# Fitting an antibody to a helical patch on an IclR-type domain

How do you grip a surface that offers small nonpolar side chains and a stretch of bare backbone, with charged groups close by? A binder has to cover the greasy parts without stripping water from polar groups that it cannot satisfy. That is the problem posed by our target, an HTH iclR-type domain-containing protein from Myxococcaceae.

The target sequence, possibly one domain of the protein: MLELVEQYRPLIIEALTKATPQGLTVKELCAALGAGEQVLRRCLAALVLAGIIREAARYTPGARGAVPRAYSLTDANREGEP

Our starting binder, an antibody Fv: VH: QVQLQESGPGLVKPSETLSLTCTVSGFSVGDYPNHWVRQAPGKGLEWLGVIYTTNGTVYNTPFTSRLTISVDTSKNQFSLKLSSVTAADTAVYYCARTYFTYFDHWGQGTLVTVSS VL: EIVLTQSPDFQSVTPKEKVTITCRASQSVDLDLHWYQQKPDQSPKLLIKHASTLDSGIPSRFSGSGSGTDFTLTINSLEAEDAATYYCQQDFSPLKTFGQGTKLEIK

In silico complex, binder last:
Amino acid sequence: MLELVEQYRPLIIEALTKATPQGLTVKELCAALGAGEQVLRRCLAALVLAGIIREAARYTPGARGAVPRAYSLTDANREGEP
Amino acid sequence: QVQLQESGPGLVKPSETLSLTCTVSGFSVGDYPNHWVRQAPGKGLEWLGVIYTTNGTVYNTPFTSRLTISVDTSKNQFSLKLSSVTAADTAVYYCARTYFTYFDHWGQGTLVTVSS
Amino acid sequence: EIVLTQSPDFQSVTPKEKVTITCRASQSVDLDLHWYQQKPDQSPKLLIKHASTLDSGIPSRFSGSGSGTDFTLTINSLEAEDAATYYCQQDFSPLKTFGQGTKLEIK
């Protein structure tokens, strides 16, 4: 599993960079990366735990039903960090 | 209607660079991951690599030093360059896209022969 | 690399018979396995996605099952037009792989 997280990490980061600031849902990431939902959910959970990305509700005007959860990059720009 | 069409020279000399273009229609080339897959005569399918909507690429391990996949969104095309070819690179080359997680559309394929 | 091993490599079959093709993965790929049909001199065509879901327009005589490492493609009443080579493919890893193929011929 760790090997797959390492393989997917740069791909997820690239996709979320392009989708900044709105982020992408799991299904949008599956489509963008051609990847299975279960493995992506595990990789995303690992990246959230590591503080590299975050998960939040994304409101779509006019949509009905449950508000989807989207992933986006955390702010990596910090003053004074190495 | 989604279509992909390979084009390029059918004959390439050993040690030269194999260059192919896939022209897509019915979708924007920048909106889906696009792949190259090849099939040597009488053999199985071999995945070569992908270009993602970010223009990031992943190549199959044996090809990382020889393969380049690129995209030209203004022409709705993506391309393959395979350097330093040998007879072992003789194959039918397919372009294909993934929708969601699987290859939903394929080109017709183009035979490339590597011969002196 | 996730290796997919199909069995058998080749099978000569009689129309109307039930045909079973297997695909074994070197490690679990959950449900991230797809089946393609390739007729002579044609491009591959998607048959089954996510182990068991038929693609649109695929005849109901085709079915798929399995998860993890062991997968099966079944043709429940073979027709002459089903003579082709069949491939499994995984998308669990960014490095996509295909099985070596199973060729079906009509007796």
């Amino acid at each position: 599993m760790l090997e797959l997280v390492e393989q997917y990490r740069p791909l997820i980061i690239e996709a979320l960079t392009k989708a900044t600031p709105q982020g992408l849902t799991v299904k949008e990431l599956c489509a963008a990366l051609g990847a299975g939902e279960q493995v992506l959910r595990r990789c995303l959970a690992a990246l959230v735990l590591a503080g590299i990305i975050r998960e939040a509700a994304r409101y779509t005007p006019g949509a009905r039903g449950a508000v989807p959860r989207a992933y986006s990059l955390t702010d990596a720009n910090r003053e004074g960090e190495p | 209607q989604v279509q992909l069409q390979e084009s390029g020279p059918g004959l390439v000399k050993p040690s030269e660079t194999l260059s192919l273009t896939c022209t897509v229609s019915g979708f924007s080339v920048g909106d889906y991951p696009n792949h190259w897959v090849r099939q040597a005569p009488g053999k199985g399918l071999e995945w070569l690599g992908v270009i993602y909507t970010t223009n990031g690429t992943v190549y199959n391990t044996p090809f990382t030093s020889r393969l380049t996949i690129s995209v030209d969104t203004s022409k709705n095309q993506f391309s393959l360059k395979l350097s330093s070819v040998t007879a072992a690179d003789t194959a039918v080359y397919y372009c294909a896209r993934t929708y969601f997680t699987y290859f939903d559309h394929w080109g017709q394929g183009t035979l490339v022969t590597v011969s002196s | 690399e996730i290796v997919l091993t199909q069995s058998p490599d080749f099978q000569s079959v009689t129309p109307k018979e039930k045909v079973t093709i297997t695909c074994r993965a070197s490690q679990s790929v959950d449900l991230d396995l797809h089946w393609y049909q390739q007729k002579p001199d044609q491009s591959p065509k998607l048959l089954i996605k996510h182990a068991s879901t038929l693609d649109s327009g695929i005849p109901s005589r085709f079915s798929g099952s399995g998860s993890g490492t062991d997968f099966t493609l079944t043709i429940n009443s073979l027709e002459a037009e089903d003579a082709a080579t069949y491939y499994c493919q995984q998308d669990f890893s960014p490095l996509k792989t295909f099985g070596q193929g199973t060729k079906l011929e009509i007796k």

Binder residues carry H: for the heavy chain or L: for the light chain, and target residues have no prefix. Numbering is sequential along each chain. The site combines helical residues, including L4, Y8, L11, E14, K18 and V39, with a loop made of G34, A35 and G36.

All structures here are computed, and each effect comes from comparing modelled interfaces, not from measurement. We will walk through a ranked series of variants, judging each against the template, meaning the best design so far.

## 1. T to E at position H:53

We begin in CDR-H2, where H:T53 makes a backbone hydrogen bond with K18. In terms of predicted binding, glutamate makes this design far inferior to the template.

No reliable bound arrangement emerges, so we have no new contacts to inspect. An acid near a lysine sounds attractive, but perhaps this longer side chain loses water without reaching a partner.

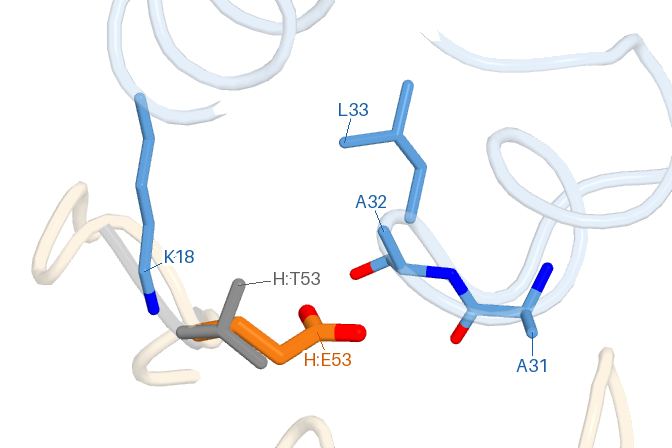
T to E at position H:53, overlaid on the template's pose, with the old side chain gray, the new one orange, and target K18, A31, A32 and L33 blue. Each close-up shows one of several predicted models, with close polar atoms joined by dashes; the text follows the consensus of the predictions, so the two can differ.

## 2. P to D at position L:94

Over in CDR-L3, L:P94 rests against Q7, Y8 and L11. With aspartate here, the computed binding outlook is strongly negative.

The complex cannot be placed with confidence. Proline supplies a compact nonpolar ring and a restrained backbone, and aspartate plausibly forfeits both while bringing charge up to L11.

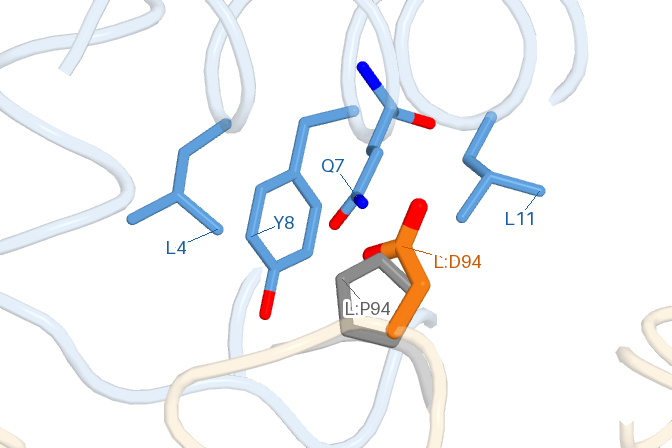
P to D at position L:94, overlaid on the template's pose beside target L4, Q7, Y8 and L11.

## 3. T to D at position H:101

Now we put aspartate in CDR-H3, where H:T101 lies against G34 and A35. Against the template, this mutation is predicted to give a far better binder, and we carry it forward.

H:D101 sits along A35 and G36, while L:D91 gains a hydrogen bond to the G36 backbone. The new acid forms no salt bridge, so the benefit may come from how both chains settle around the target's loop.

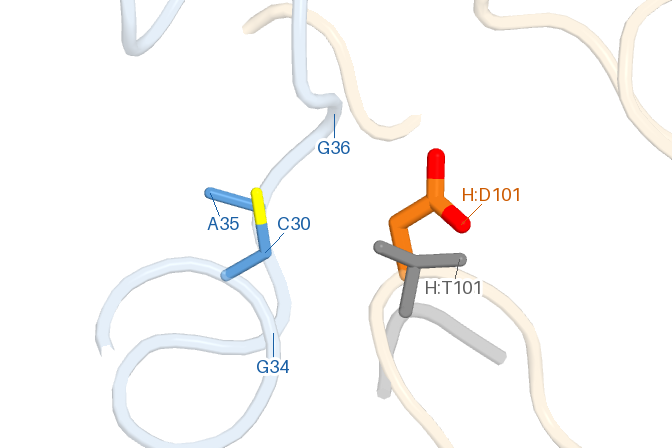
T to D at position H:101, with target C30, G34, A35 and G36.

## 4. F to D at position L:92

L:F92 covers L4 and V39 and makes a backbone hydrogen bond with Y8. With aspartate in its place, predicted binding worsens sharply.

This design has no convincing docked position. The likely trouble is a carboxylate facing two hydrocarbon side chains, which may matter more than the missing ring.

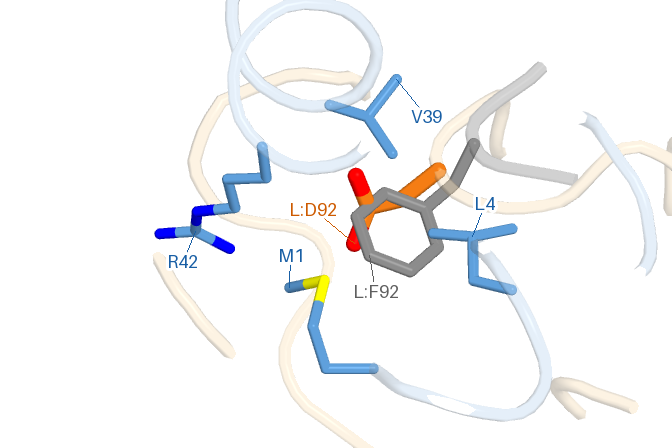
F to D at position L:92, with target M1, L4, V39 and R42.

## 5. F to Q at position H:100, D to S at H:101, P to V at L:94

Here three mutations arrive together. In the template, H:F100 touches K27, C30 and A31, H:D101 touches A35 and G36, and L:P94 meets Q7, Y8 and L11. The combination weakens modelled binding.

H:Q100 lets go of K27 but makes a backbone-to-backbone hydrogen bond with A35, and H:S101 keeps only A35. L:V94 retains proline's neighbours and adds a backbone hydrogen bond with Q7. Elsewhere H:P33 reaches L33, but H:T54 loses A15, H:V58 loses L11, and L:D91 loses its bond to G36. Lost packing may outweigh the new bonds, though we cannot blame any single mutation.

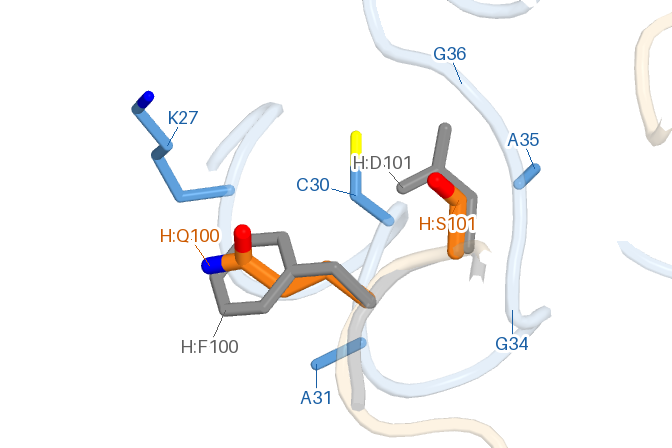
F to Q at position H:100 and D to S at H:101, with target K27, C30, A31 and G34 to G36.

## 6. Y to R at position H:52

H:Y52 leans on two target leucines, L11 and L33. The arginine variant is expected to bind far less tightly than the template.

Its placement on the target is uncertain. Leucines suit an aromatic face, and they presumably offer nothing to repay the burial of a positive charge.

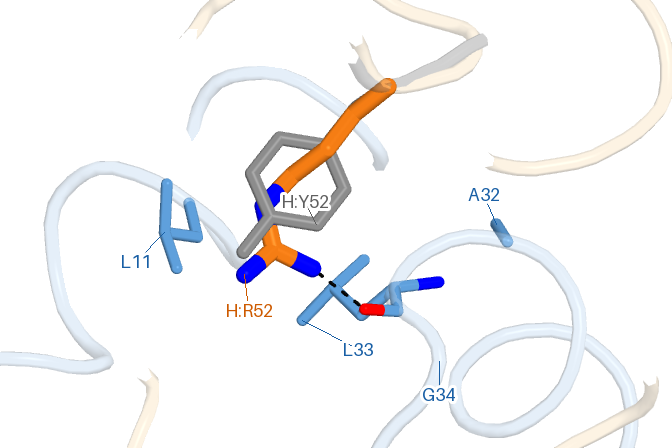
Y to R at position H:52, with target L11, A32, L33 and G34.

## 7. N to G at position H:55, L to N at L:31, F to W at L:92

Neither H:N55 nor L:L31 touches the target consistently, while L:F92 contacts L4, V39 and Y8. In terms of predicted binding, these mutations make the design superior to the template, and all three are carried forward.

L:W92 keeps the old contacts, including the backbone bond with Y8, and extends to M1 and R42. H:G55 and L:N31 still have no steady partner. H:T54 now lies against K18, while H:T53 loses its bond there. The broader ring is a tempting explanation, but this design does not isolate it.

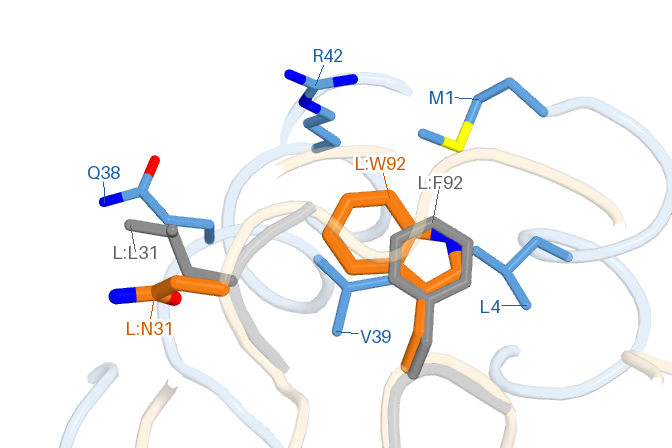
F to W at position L:92 and L to N at L:31, with target M1, L4, Q38, V39 and R42.

## 8. T to I at position H:53, T to A at H:54, F to W at H:100

In this template H:T53 only grazes A32, H:T54 meets E14, A15 and K18, and H:F100 covers K27, C30 and A31. With all three replaced, the computed outlook for binding is strongly negative.

H:I53 settles onto A32, and H:W100 keeps the same partners. H:A54 loses A15 but gains a backbone hydrogen bond with K18, and H:G56 gains one with E14. These contacts do not explain so large a drop.

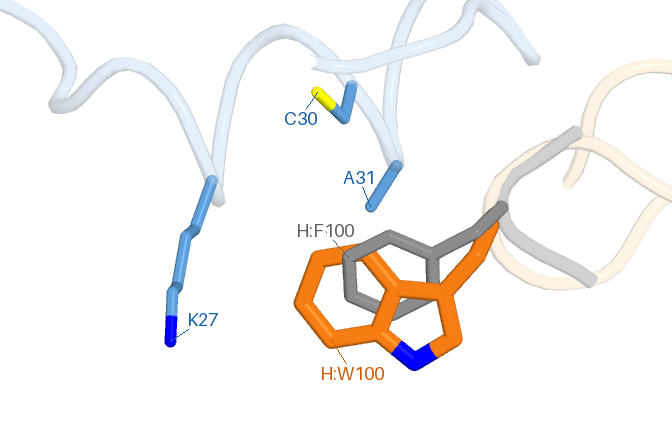
F to W at position H:100, with target K27, C30 and A31.

## 9. D to S at position L:91

L:D91 holds a hydrogen bond to the G36 backbone. Against the template, serine is predicted to give a better binder, and this design becomes our template.

The bond is gone, and L:S91 merely brushes Y8, so contacts alone do not account for the gain. Perhaps keeping an acid at the interface costs more in lost hydration than the bond returns.

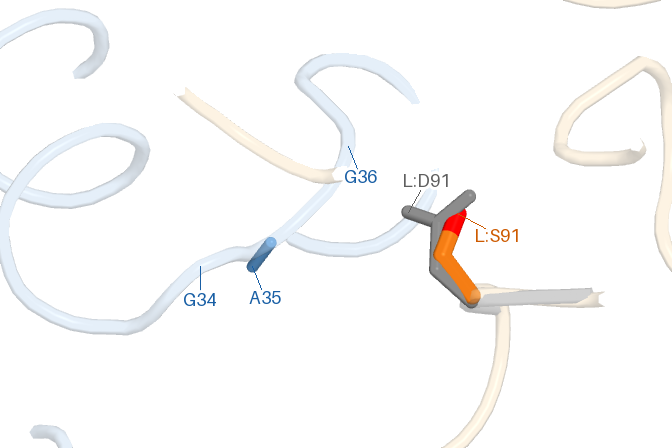
D to S at position L:91, with target G34, A35 and G36.

## 10. D to M at position L:32

In CDR-L1, L:D32 makes only glancing contact with G36 and V39. With methionine, predicted binding holds about level, and we keep the template.

L:M32 lies against G36 and Q38. A glycine and a polar side chain probably offer too little hydrophobic reward for pinning down a flexible methionine.

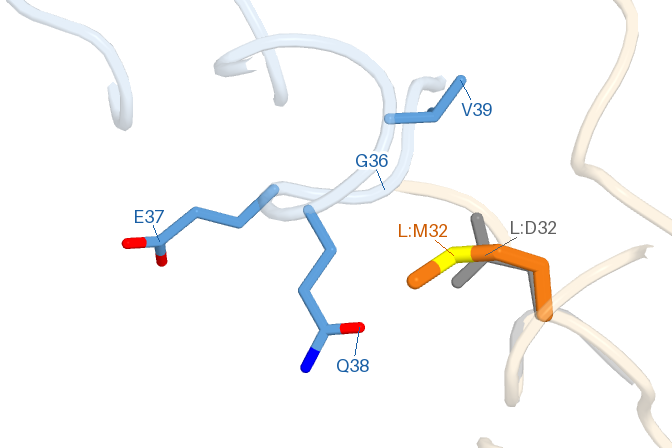
D to M at position L:32, with target G36, E37, Q38 and V39.

## 11. P to W at position L:94

We return to L:P94, nestled among Q7, Y8 and L11. Tryptophan here greatly weakens modelled binding.

No dependable complex results. Since tryptophan is largely nonpolar, greasiness seems insufficient, and this spot probably needs proline's small size or its backbone shape.

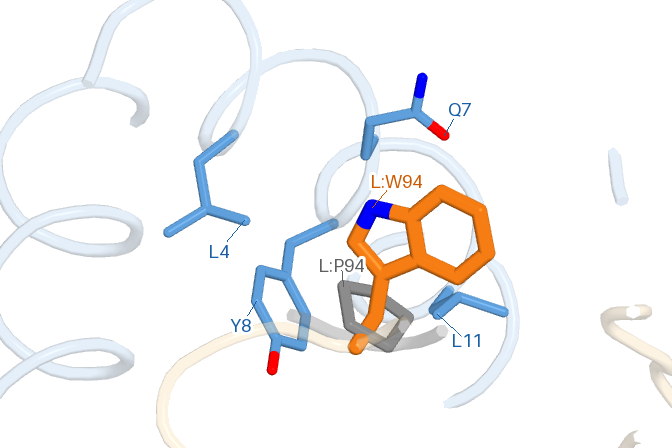
P to W at position L:94, with target L4, Q7, Y8 and L11.

## 12. W to A at position L:92

L:W92 spreads over L4, V39 and R42 and has its backbone bond with Y8. The alanine variant is expected to bind about as well as the template, which stays in place.

L:A92 loses the packing but preserves the bond, and L:D30 picks up Q38. Apparently the ring is dispensable in this setting. That supports reading the aspartate result in design 4 as a problem of charge.

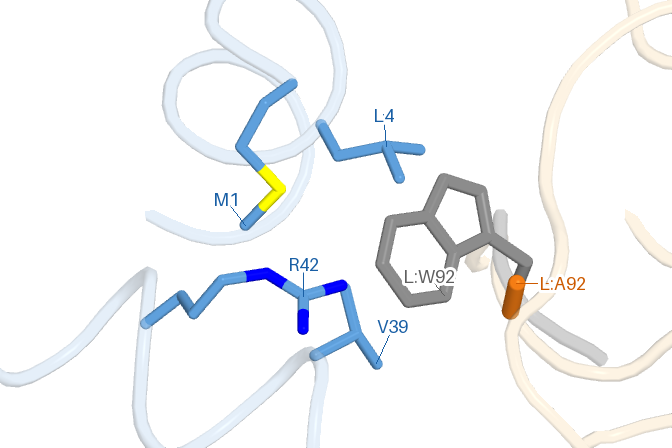
W to A at position L:92, with target M1, L4, V39 and R42.

## 13. T to Y at position H:54

H:T54 now hydrogen-bonds to E14 and sits against E14, A15 and K18. In terms of predicted binding, tyrosine puts the design roughly on par with the template, so threonine stays.

H:Y54 keeps those neighbours and adds L33, but the hydrogen bond disappears and L:W92 loses R42. The gains and losses plausibly cancel.

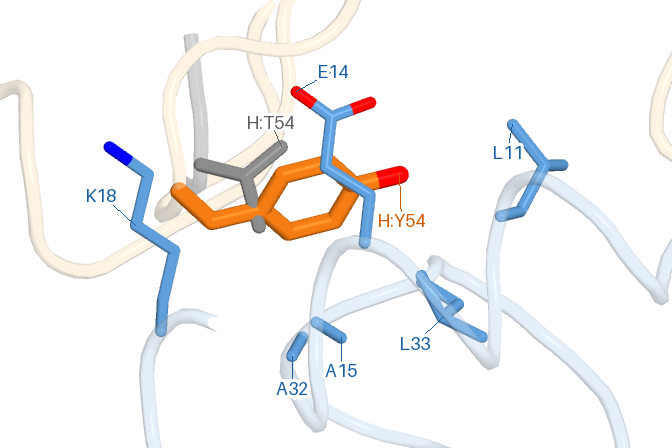
T to Y at position H:54, with target L11, E14, A15, K18, A32 and L33.

## 14. Y to D at position H:52, W to M at L:92, K to A at L:96

H:Y52 covers L11 and L33, L:W92 contacts L4, Y8, V39 and R42, and L:K96 donates a hydrogen bond to the G34 backbone. For this trio of mutations, the predicted binding outlook is strongly negative.

We get no trustworthy bound structure. Charge beside the leucines is a suspect, as in design 6, but we cannot separate it from the loss of lysine's donor group or the arrival of methionine.

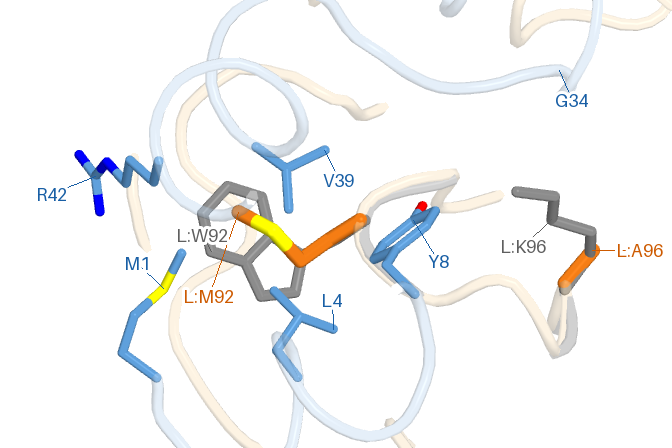
W to M at position L:92 and K to A at L:96, overlaid on the template's pose with target M1, L4, Y8, G34, V39 and R42.

## 15. T to H at position H:98

H:T98 scarcely reaches G34. Against the template, histidine is predicted to give a poorer binder.

H:H98 makes fuller contact with G34, and H:T54 gains a backbone bond with K18. Added contacts do not explain a loss, though the ring may crowd the target's loop or bury an unpaired nitrogen.

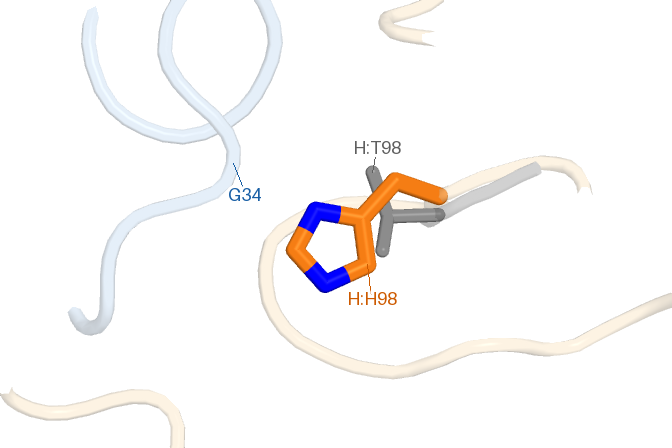
T to H at position H:98, with target G34.

## 16. T to K at position H:54

Consider H:T54 again, bonded to E14 and resting on E14, A15 and K18. With lysine, computed binding worsens.

H:K54 forms no salt bridge with E14. It touches only K18, through packing and a backbone hydrogen bond. Unlike tyrosine, it gives up E14 and A15 and brings like charges together, and either could explain the decline.

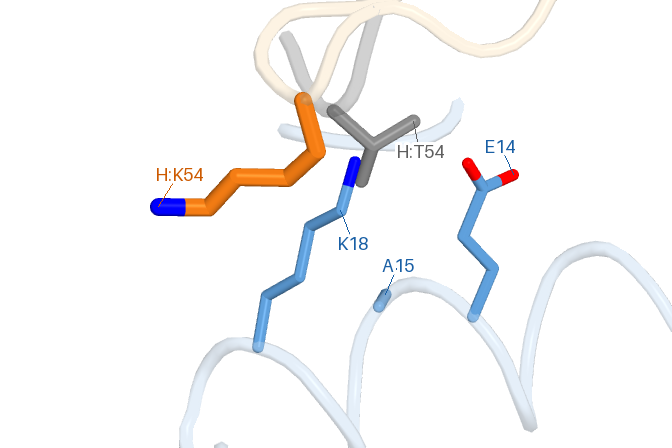
T to K at position H:54, with target E14, A15 and K18.

## 17. P to L at position L:94

Now leucine replaces L:P94 against Q7, Y8 and L11. This mutation greatly weakens predicted binding.

L:L94 touches the same residues, but neighbouring L:S93 loses its hydrogen bond to Q7, while H:T54 gains a backbone bond with K18. This suggests that proline shapes the loop as well as filling space.

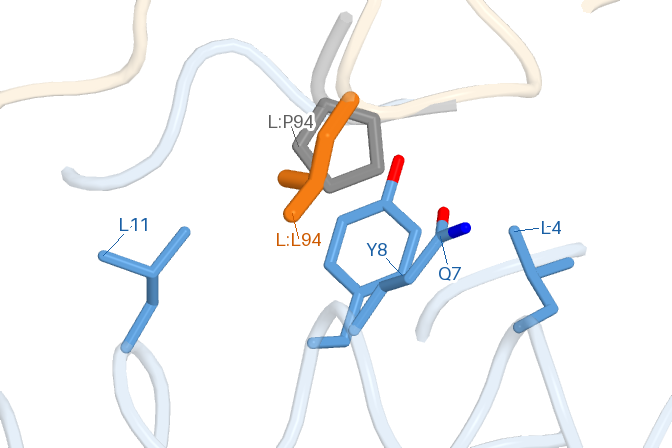
P to L at position L:94, with target L4, Q7, Y8 and L11.

## What this target wants from a binder

The best of the series is design 9: VH: QVQLQESGPGLVKPSETLSLTCTVSGFSVGDYPNHWVRQAPGKGLEWLGVIYTTGGTVYNTPFTSRLTISVDTSKNQFSLKLSSVTAADTAVYYCARTYFDYFDHWGQGTLVTVSS VL: EIVLTQSPDFQSVTPKEKVTITCRASQSVDNDLHWYQQKPDQSPKLLIKHASTLDSGIPSRFSGSGSGTDFTLTINSLEAEDAATYYCQQSWSPLKTFGQGTKLEIK

It differs from the start by H:G55, H:D101, L:N31, L:S91 and L:W92. It is predicted to bind far better, and its interface is modelled with confidence.

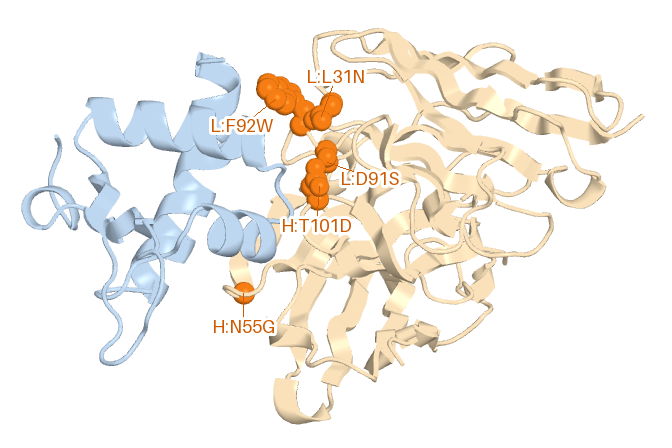
The whole final complex, with the target pale blue, the binder pale orange, and side chains that differ from the start as orange spheres.

The predictions favor nonpolar cover for the helices: aromatic H:Y52 on L11 and L33, H:V58 on L11, H:F100 on K27, C30 and A31, and specifically proline at L:94 against Q7, Y8 and L11. Near the target's loop, they favor aspartate at H:101 and small, neutral serine at L:91, each supported by a single mutation.

Polar links complete the modelled interface. L:K96 bonds to the G34 backbone, L:S93 to Q7 and H:T54 to E14, while L:D30 forms a salt bridge with R42. There is some latitude, since predicted binding tolerates alanine at L:92, tyrosine at H:54 and methionine at L:32.

The predictions disfavor charge at H:52, acids at H:53 and L:92, lysine at H:54, histidine at H:98, and every design that replaces L:P94. Above all, they favor matching each side chain's shape and charge to its surroundings over simply adding contacts.